Single-residue changes in a minibinder for the dinitrogenase iron-molybdenum cofactor biosynthesis protein

The target is the dinitrogenase iron-molybdenum cofactor biosynthesis protein, and the binder is a 66-residue minibinder.

Target sequence: MKIGISSTGKDLTATVDQRFGRCPYFLMVDTDTMHTTAVANRQAQAGGGAGIQAAQELANAGVHAVISGNVGPNAFRTLQAAGIEIITGVSGTAAEAVEQYQKGRLSSSQKPSVDSHHGARTEER

Starting binder: PEREFAEAALRYYRENGGKVTFQDLKLIYLELLRRGFAIDFETAKRYYEKYKNFSEEELERAVREN

Computed backbone of the complex, before any changes:
Amino acid sequence: MKIGISSTGKDLTATVDQRFGRCPYFLMVDTDTMHTTAVANRQAQAGGGAGIQAAQELANAGVHAVISGNVGPNAFRTLQAAGIEIITGVSGTAAEAVEQYQKGRLSSSQKPSVDSHHGARTEER
Amino acid sequence: PEREFAEAALRYYRENGGKVTFQDLKLIYLELLRRGFAIDFETAKRYYEKYKNFSEEELERAVREN
């Protein structure tokens, strides 16, 4: 099973990024083999649509679940339409997030995240 | 980090009723990363292959000897 984790860095010791669409990297983890690759998020500095485009990239990569801090409404809708499990509110390292996922301790989120920067464009998450 | 692997393997052995599984290997690997050890999965897998059929006493000895 392949999962995508928004990350501040290139390996599992990096922190889960709190921004889905603007994180510098997605860590792509095969949970059966533990094979991990870092994919630079080309949308990290985009003017708009970052969350939607990031969600589409993960869908095209065959990701089954996404782990992030926050996912804005447009990204959430895109991921949901692709049948991707959406897990938000996660902090700490990517390795910790994968550990909790493997233990069945993370739950799918039912709603997009509400950003502490009120008034910001949420599709960028 | 072989001692730390053996310590964790012993813990899982006891929790799982006398077995260390491949899922436990994945969890031990992630735990060691969380604790700051420089280890890749291939190395963790070699430790798993070494210890997966050990008895409790053999695991206890591995912890002491590493």

Everything said here about structure and binding was computed, and none of it was measured.

1. The first variant was L33F, in helix 2 of the binder, and its predicted consequence was much worse binding. In the parent, L33 packed against the target's L12 and A95. With phenylalanine there, the model no longer placed the complex reliably, so no new contacts can be read. The larger aromatic ring may have been too big for the space leucine filled. The parent stayed as it was.

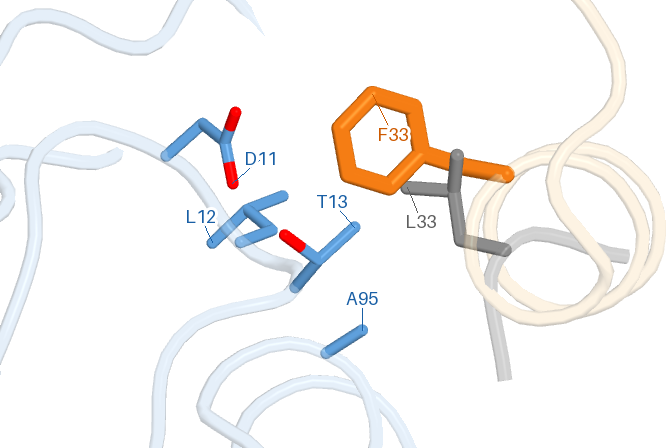
Close-up of L33F, with the old side chain gray, the new one orange and the target's D11, L12, T13 and A95 blue. Here and below, any dashes link polar atoms that lie close in one sampled model; the text goes by what most predictions agree on, which may be fewer bonds.

2. In simulations of the complex with the target, the F22W variant was predicted to bind more favorably than the parent. Position 22 is also in helix 2, where the phenylalanine had only grazed the target's D32. The tryptophan made a hydrogen bond to the backbone of D32. Phenylalanine's side chain has no group that can do this, which probably accounts for some of the predicted gain. F22W was carried forward.

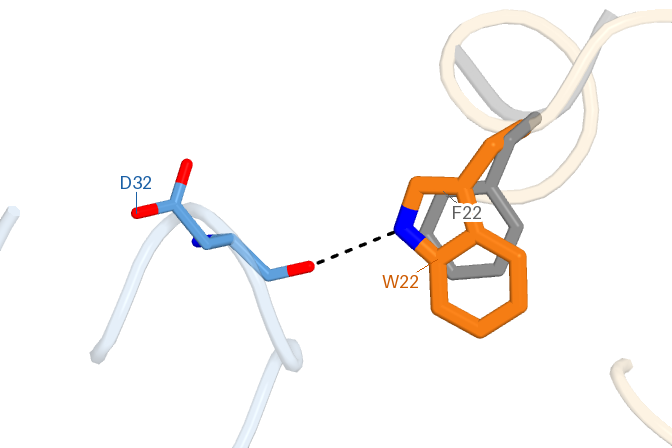
Close-up of F22W with the target's D32.

3. After L30V, the binder was predicted to bind far more loosely. L30 sat in helix 2 at the busiest point of the interface, packed against the target's M34, A95, V98 and E99. Valine is also greasy but smaller, and the modelled complex lost its definition. A likely reason is that valine could not fill the same space. L30 was kept.

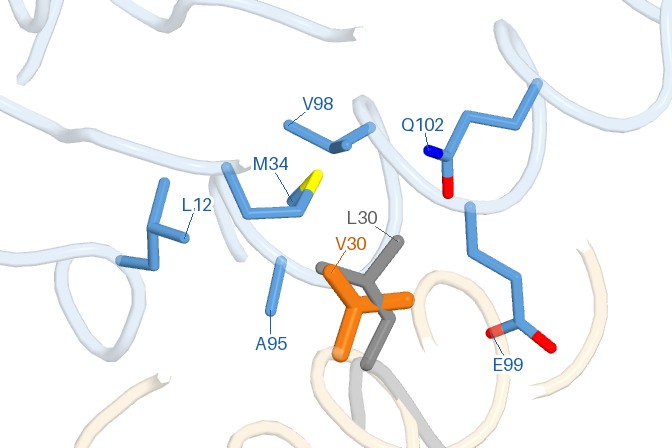
Close-up of L30V with the target's L12, M34, A95, V98, E99 and Q102.

4. According to the prediction, F41H made the binder much worse at holding the target. F41 belongs to helix 3 and, in this parent, packed against the target's M34. Histidine is still a flat ring but a more polar one, and the variant's placement on the target could not be trusted. The added polarity probably suited the greasy methionine poorly. The parent kept its phenylalanine.

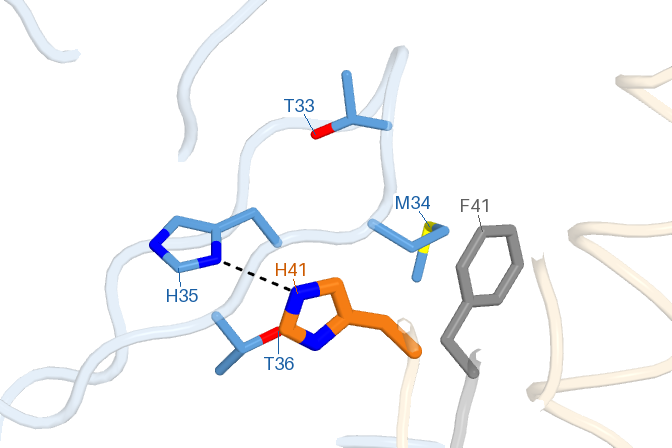
Close-up of F41H with the target's T33, M34, H35 and T36.

5. The next change was L30K, back at the centre of helix 2, and binding was predicted to worsen greatly. The leucine's packing against the target's M34, A95, V98 and E99 had no readable replacement, because the model did not settle on a dependable complex. Although E99 is acidic, burying a charged lysine among M34, A95 and V98 was probably costly. L30 remained in the parent.

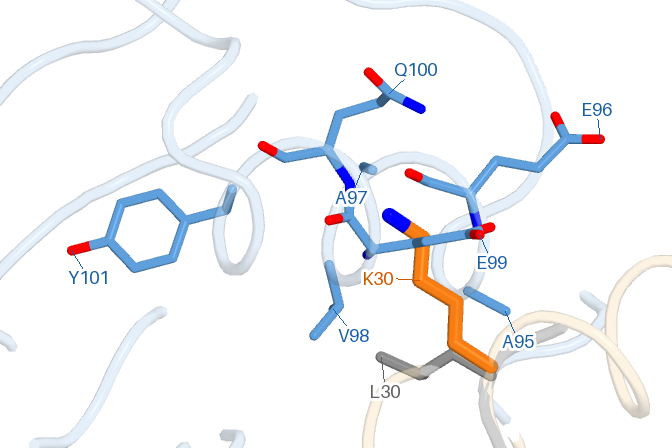
Close-up of L30K, the variant laid onto the earlier design's pose, with the target's A95, E96, A97, V98, E99, Q100 and Y101.

6. In the modelled complex, the Q23Y variant was predicted to bind less favorably than the parent. Q23, in helix 2, made a hydrogen bond to the backbone of the target's Q102, and the tyrosine made one too. The listed contact therefore survived and does not explain the loss. Tyrosine's extra bulk is one possible cause, but nothing in the contacts confirms it. Q23 was retained.

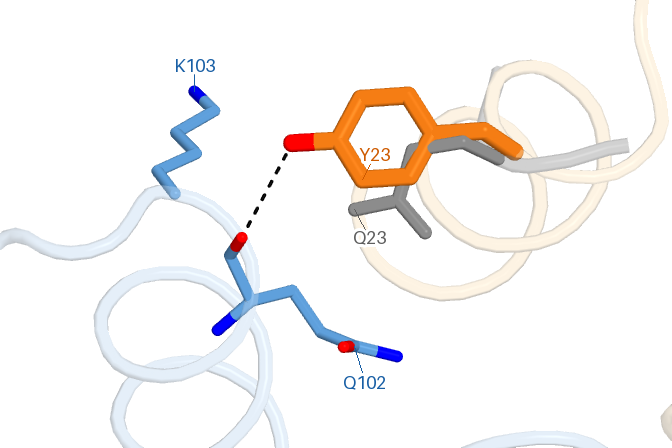
Close-up of Q23Y with the target's Q102 and K103.

7. After E31R, the binder was expected to bind much more loosely. E31 lies in helix 2, at the edge of the interface, where it had only slight contact with the target's E99. The arginine had equally slight contact. Swapping a negative charge for a positive one beside an acidic residue might have been expected to help, and the contacts do not show why it didn't. The parent was unchanged.

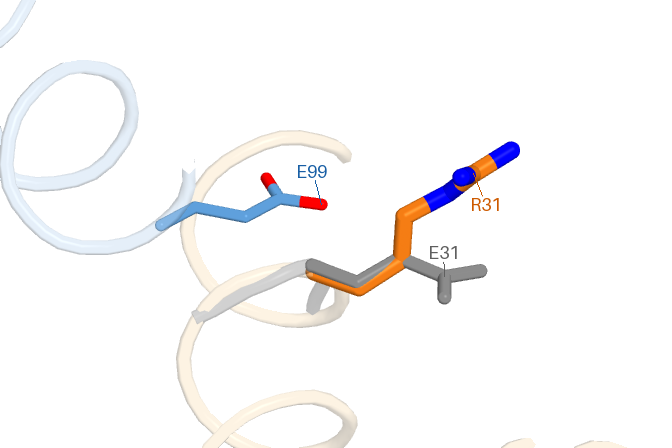
Close-up of E31R with the target's E99.

8. According to the prediction, E31I made the binder far worse at holding the target. This variant put a greasy, branched side chain at the same helix 2 position, in place of a glutamate that lightly touched the target's E99. The model gave no dependable arrangement of the complex. Isoleucine has no polar group to offer E99, which may be part of the problem. E31 stayed.

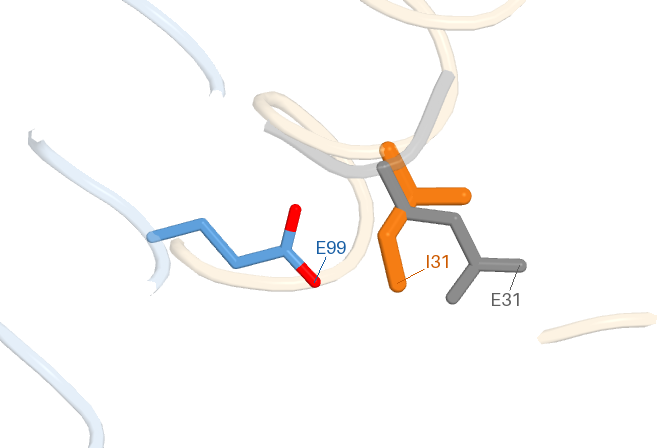
Close-up of E31I with the target's E99.

9. Position 30 was changed again, this time as L30Q, and the computed consequence was much worse binding. Glutamine is close to leucine in length but polar and uncharged. The parent's packing against the target's M34, A95, V98 and E99 was not replaced by anything that could be read with confidence. The polar end was probably a poor fit for a mostly greasy patch. The leucine was kept.

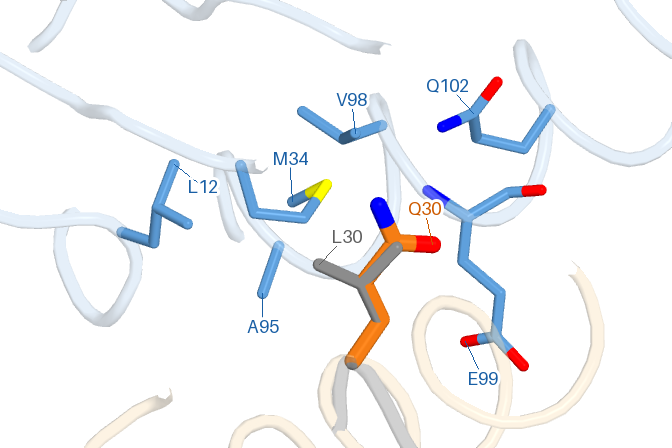
Close-up of L30Q, the variant laid onto the earlier design's pose, with the target's L12, M34, A95, V98, E99 and Q102.

10. In simulations of the complex with the target, the F41S variant was predicted to bind far less favorably than the parent. The small serine in helix 3 still rested against the target's M34, as the phenylalanine had. Contact with M34 was therefore not enough by itself. Serine is small and polar, so it probably covered much less of the methionine than the ring did. F41 remained.

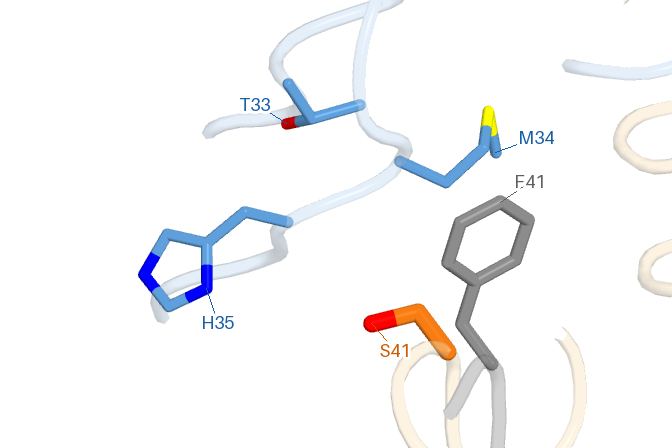
Close-up of F41S with the target's T33, M34 and H35.

11. After L33V, the binder was predicted to bind much more loosely. In helix 2, the parent's L33 packed against both L12 and A95 of the target. The shorter valine kept L12 but lost A95. That lost packing is a plausible reason for the drop, and with the earlier phenylalanine result it suggests a site with little tolerance in size. L33 was kept.

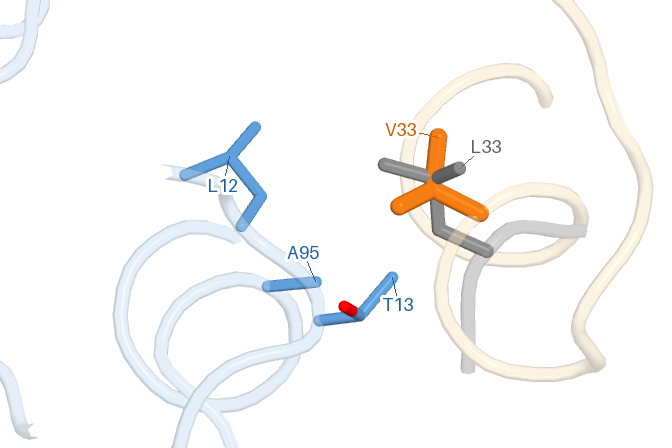
Close-up of L33V with the target's L12, T13 and A95.

12. According to the prediction, W22R made the binder worse at holding the target. The parent's W22, gained earlier in helix 2, was hydrogen-bonded to the backbone of the target's D32. The arginine kept no lasting contact with the target, even though its charge is opposite to that of D32. Losing the tryptophan's hydrogen bond probably contributed. W22 stayed in the parent.

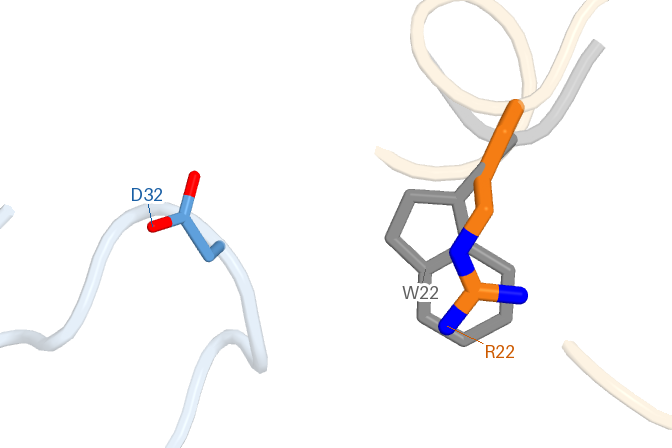
Close-up of W22R with the target's D32.

13. The variant here was R34Q, in helix 2, and binding was predicted to improve. R34 had packed against the target's E96 and formed a salt bridge with E99. The glutamine gave up that salt bridge but hydrogen-bonded to E99, and it packed against A95 as well as E96. The added packing may have outweighed the lost charge pairing. The binder's E31 now sat close to E99, two negative charges side by side. R34Q was carried forward.

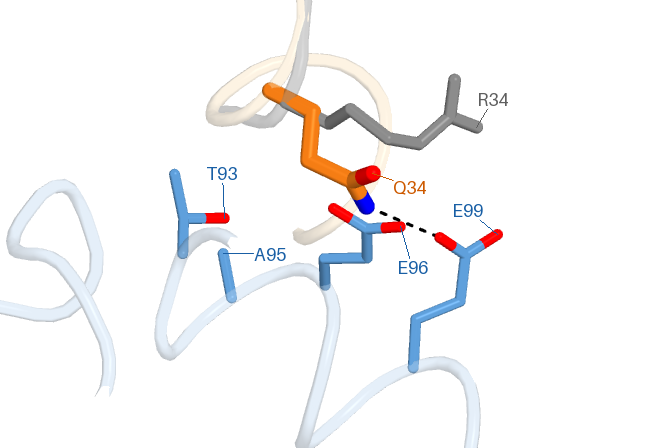
Close-up of R34Q with the target's T93, A95, E96 and E99.

14. In the modelled complex, the L27K variant was predicted to bind far less favorably than the parent. L27, in helix 2, packed against the target's K103. Lysine at 27 would bring a second positive charge towards K103, and the model no longer gave a trustworthy complex. Repulsion between like charges, along with the loss of a greasy side chain, is a reasonable explanation. The parent kept L27.

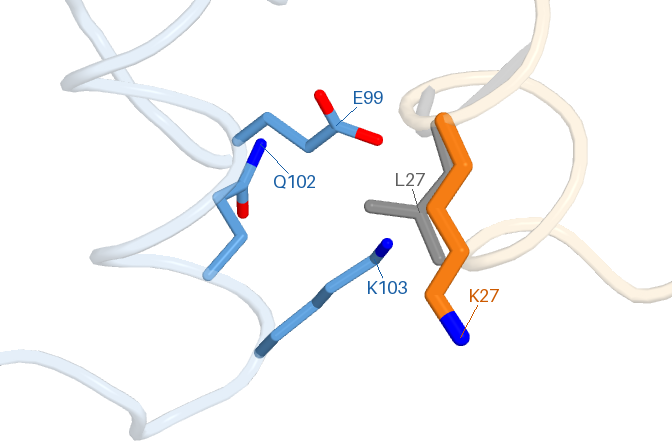
Close-up of L27K with the target's E99, Q102 and K103.

15. After E31A, the binder was predicted to bind more loosely. In this parent, E31 in helix 2 sat near the target's E99 with the same negative charge. Alanine removed that clash of charge but left only a slight touch on E99. Taking the charge away was evidently not enough, perhaps because alanine is too short and has no polar group to use. E31 was retained.

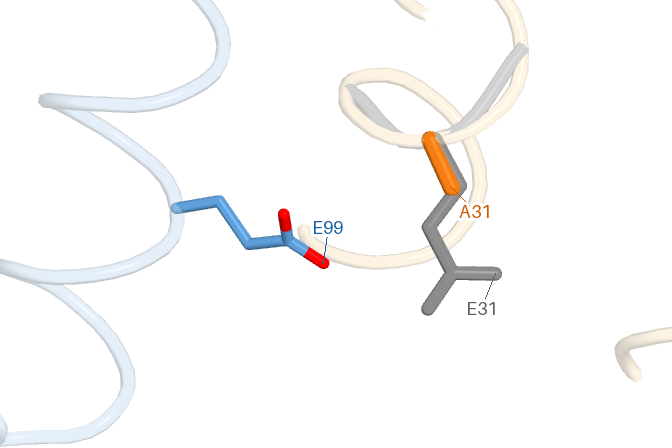
Close-up of E31A with the target's E99.

16. According to the prediction, E31Q made the binder better at holding the target. Glutamine is almost the same size as glutamate but carries no charge. Where E31 had faced the target's E99 with a like charge, Q31 packed against E99 and hydrogen-bonded to it. Since alanine had also removed the charge without helping, the new hydrogen bond probably mattered. E31Q was carried forward.

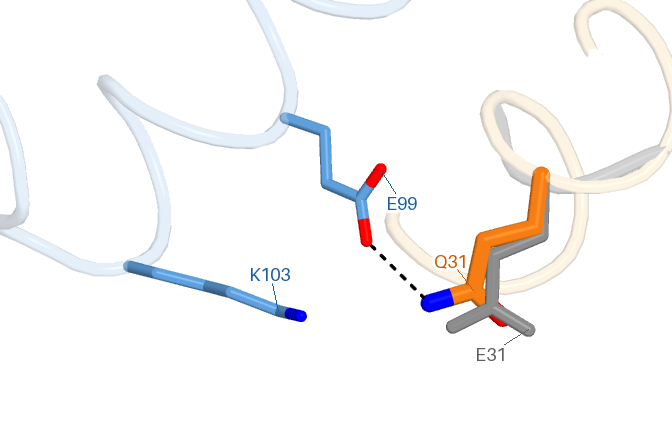
Close-up of E31Q with the target's E99 and K103.

17. Next came L30F, in the middle of helix 2, and its predicted consequence was much worse binding. Leucine's packing against the target's M34, A95, V98 and E99 gave way to a complex the model could not place with confidence. Phenylalanine is greasy but larger, so size is the likelier problem here. The parent kept L30.

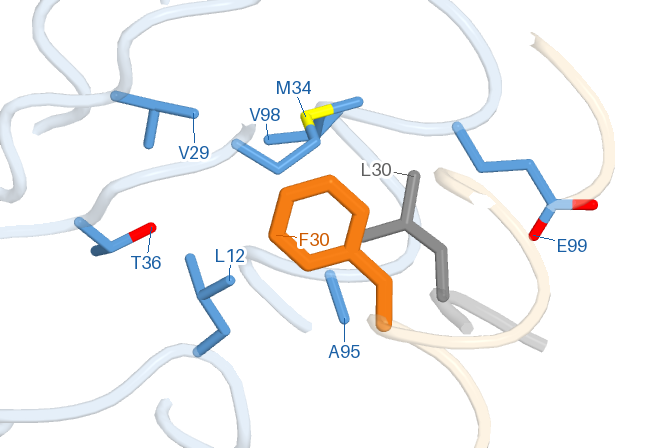
Close-up of L30F with the target's L12, V29, M34, T36, A95, V98 and E99.

18. In simulations of the complex with the target, the F41W variant was predicted to bind far less favorably than the parent. In helix 3, F41 packed against the target's T33 and M34. The tryptophan kept both contacts and added a hydrogen bond to the backbone of T33. On contacts alone it looked at least as good, so they do not explain the result; its greater bulk is only a possible cause. F41 stayed.

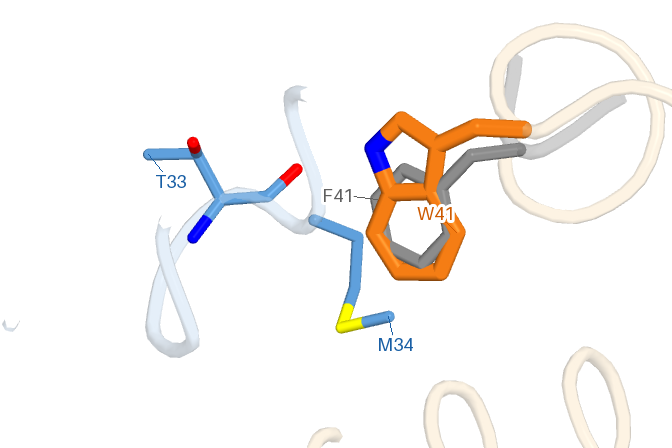
Close-up of F41W with the target's T33 and M34.

19. After F41L, the binder was expected to bind about as before. The leucine in helix 3 still packed against the target's M34 but no longer against T33. Elsewhere, the binder's W22 picked up packing on T33, while Q23 lost its hydrogen bond to the backbone of Q102. These gains and losses may roughly have cancelled. With no clear advantage, the change was not adopted.

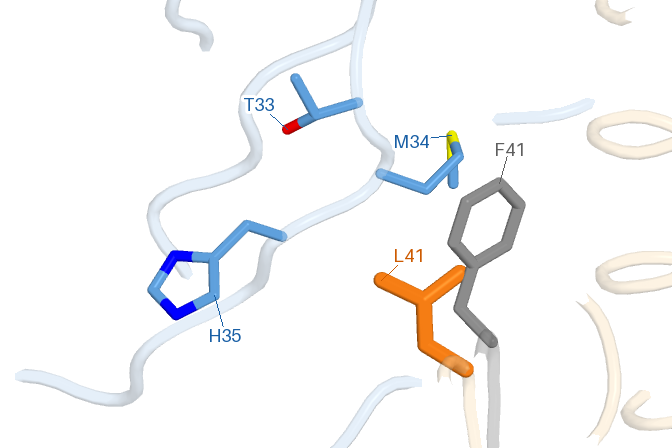
Close-up of F41L with the target's T33, M34 and H35.

The best design overall was therefore the starting binder with F22W + R34Q + E31Q, predicted to bind far better than the start.

Best design: PEREFAEAALRYYRENGGKVTWQDLKLIYLQLLQRGFAIDFETAKRYYEKYKNFSEEELERAVREN

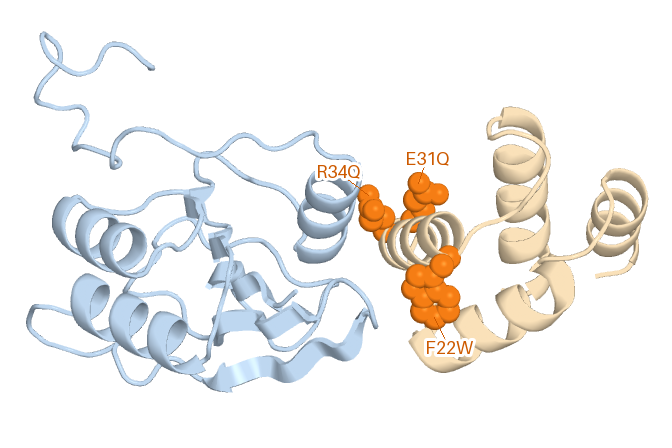
The whole final complex, with the target pale blue, the binder pale orange and the side chains that differ from the start as orange spheres.

The predictions favor a binder that lays helix 2 along the target's A95 to K103 helix and reaches M34 and its neighbouring loop. Positions 30 and 33 carry the greasy core, and both favor leucine: smaller valine and larger phenylalanine were predicted to be much worse at each, as were lysine and glutamine at 30. Position 27 also favors a greasy residue, and a positive charge facing the target's K103 is best avoided. Position 41 needs a greasy side chain over M34. Phenylalanine and leucine were predicted to be about equal there, while histidine, serine and tryptophan were much worse.

Around the target's E99, the predictions favor uncharged side chains that can still hydrogen-bond. Glutamine did well at 34 and then at 31, where alanine, isoleucine and arginine did not; the last two were tried while R34 was still present. At 22, tryptophan bonded to the backbone of D32 was preferred to phenylalanine or arginine. Glutamine at 23 was preferred to tyrosine, for reasons the contacts leave open. K26, bonded to the backbone of T31 and packed on M34, and Y29, also on M34, were never varied, so their importance is inferred from their contacts alone.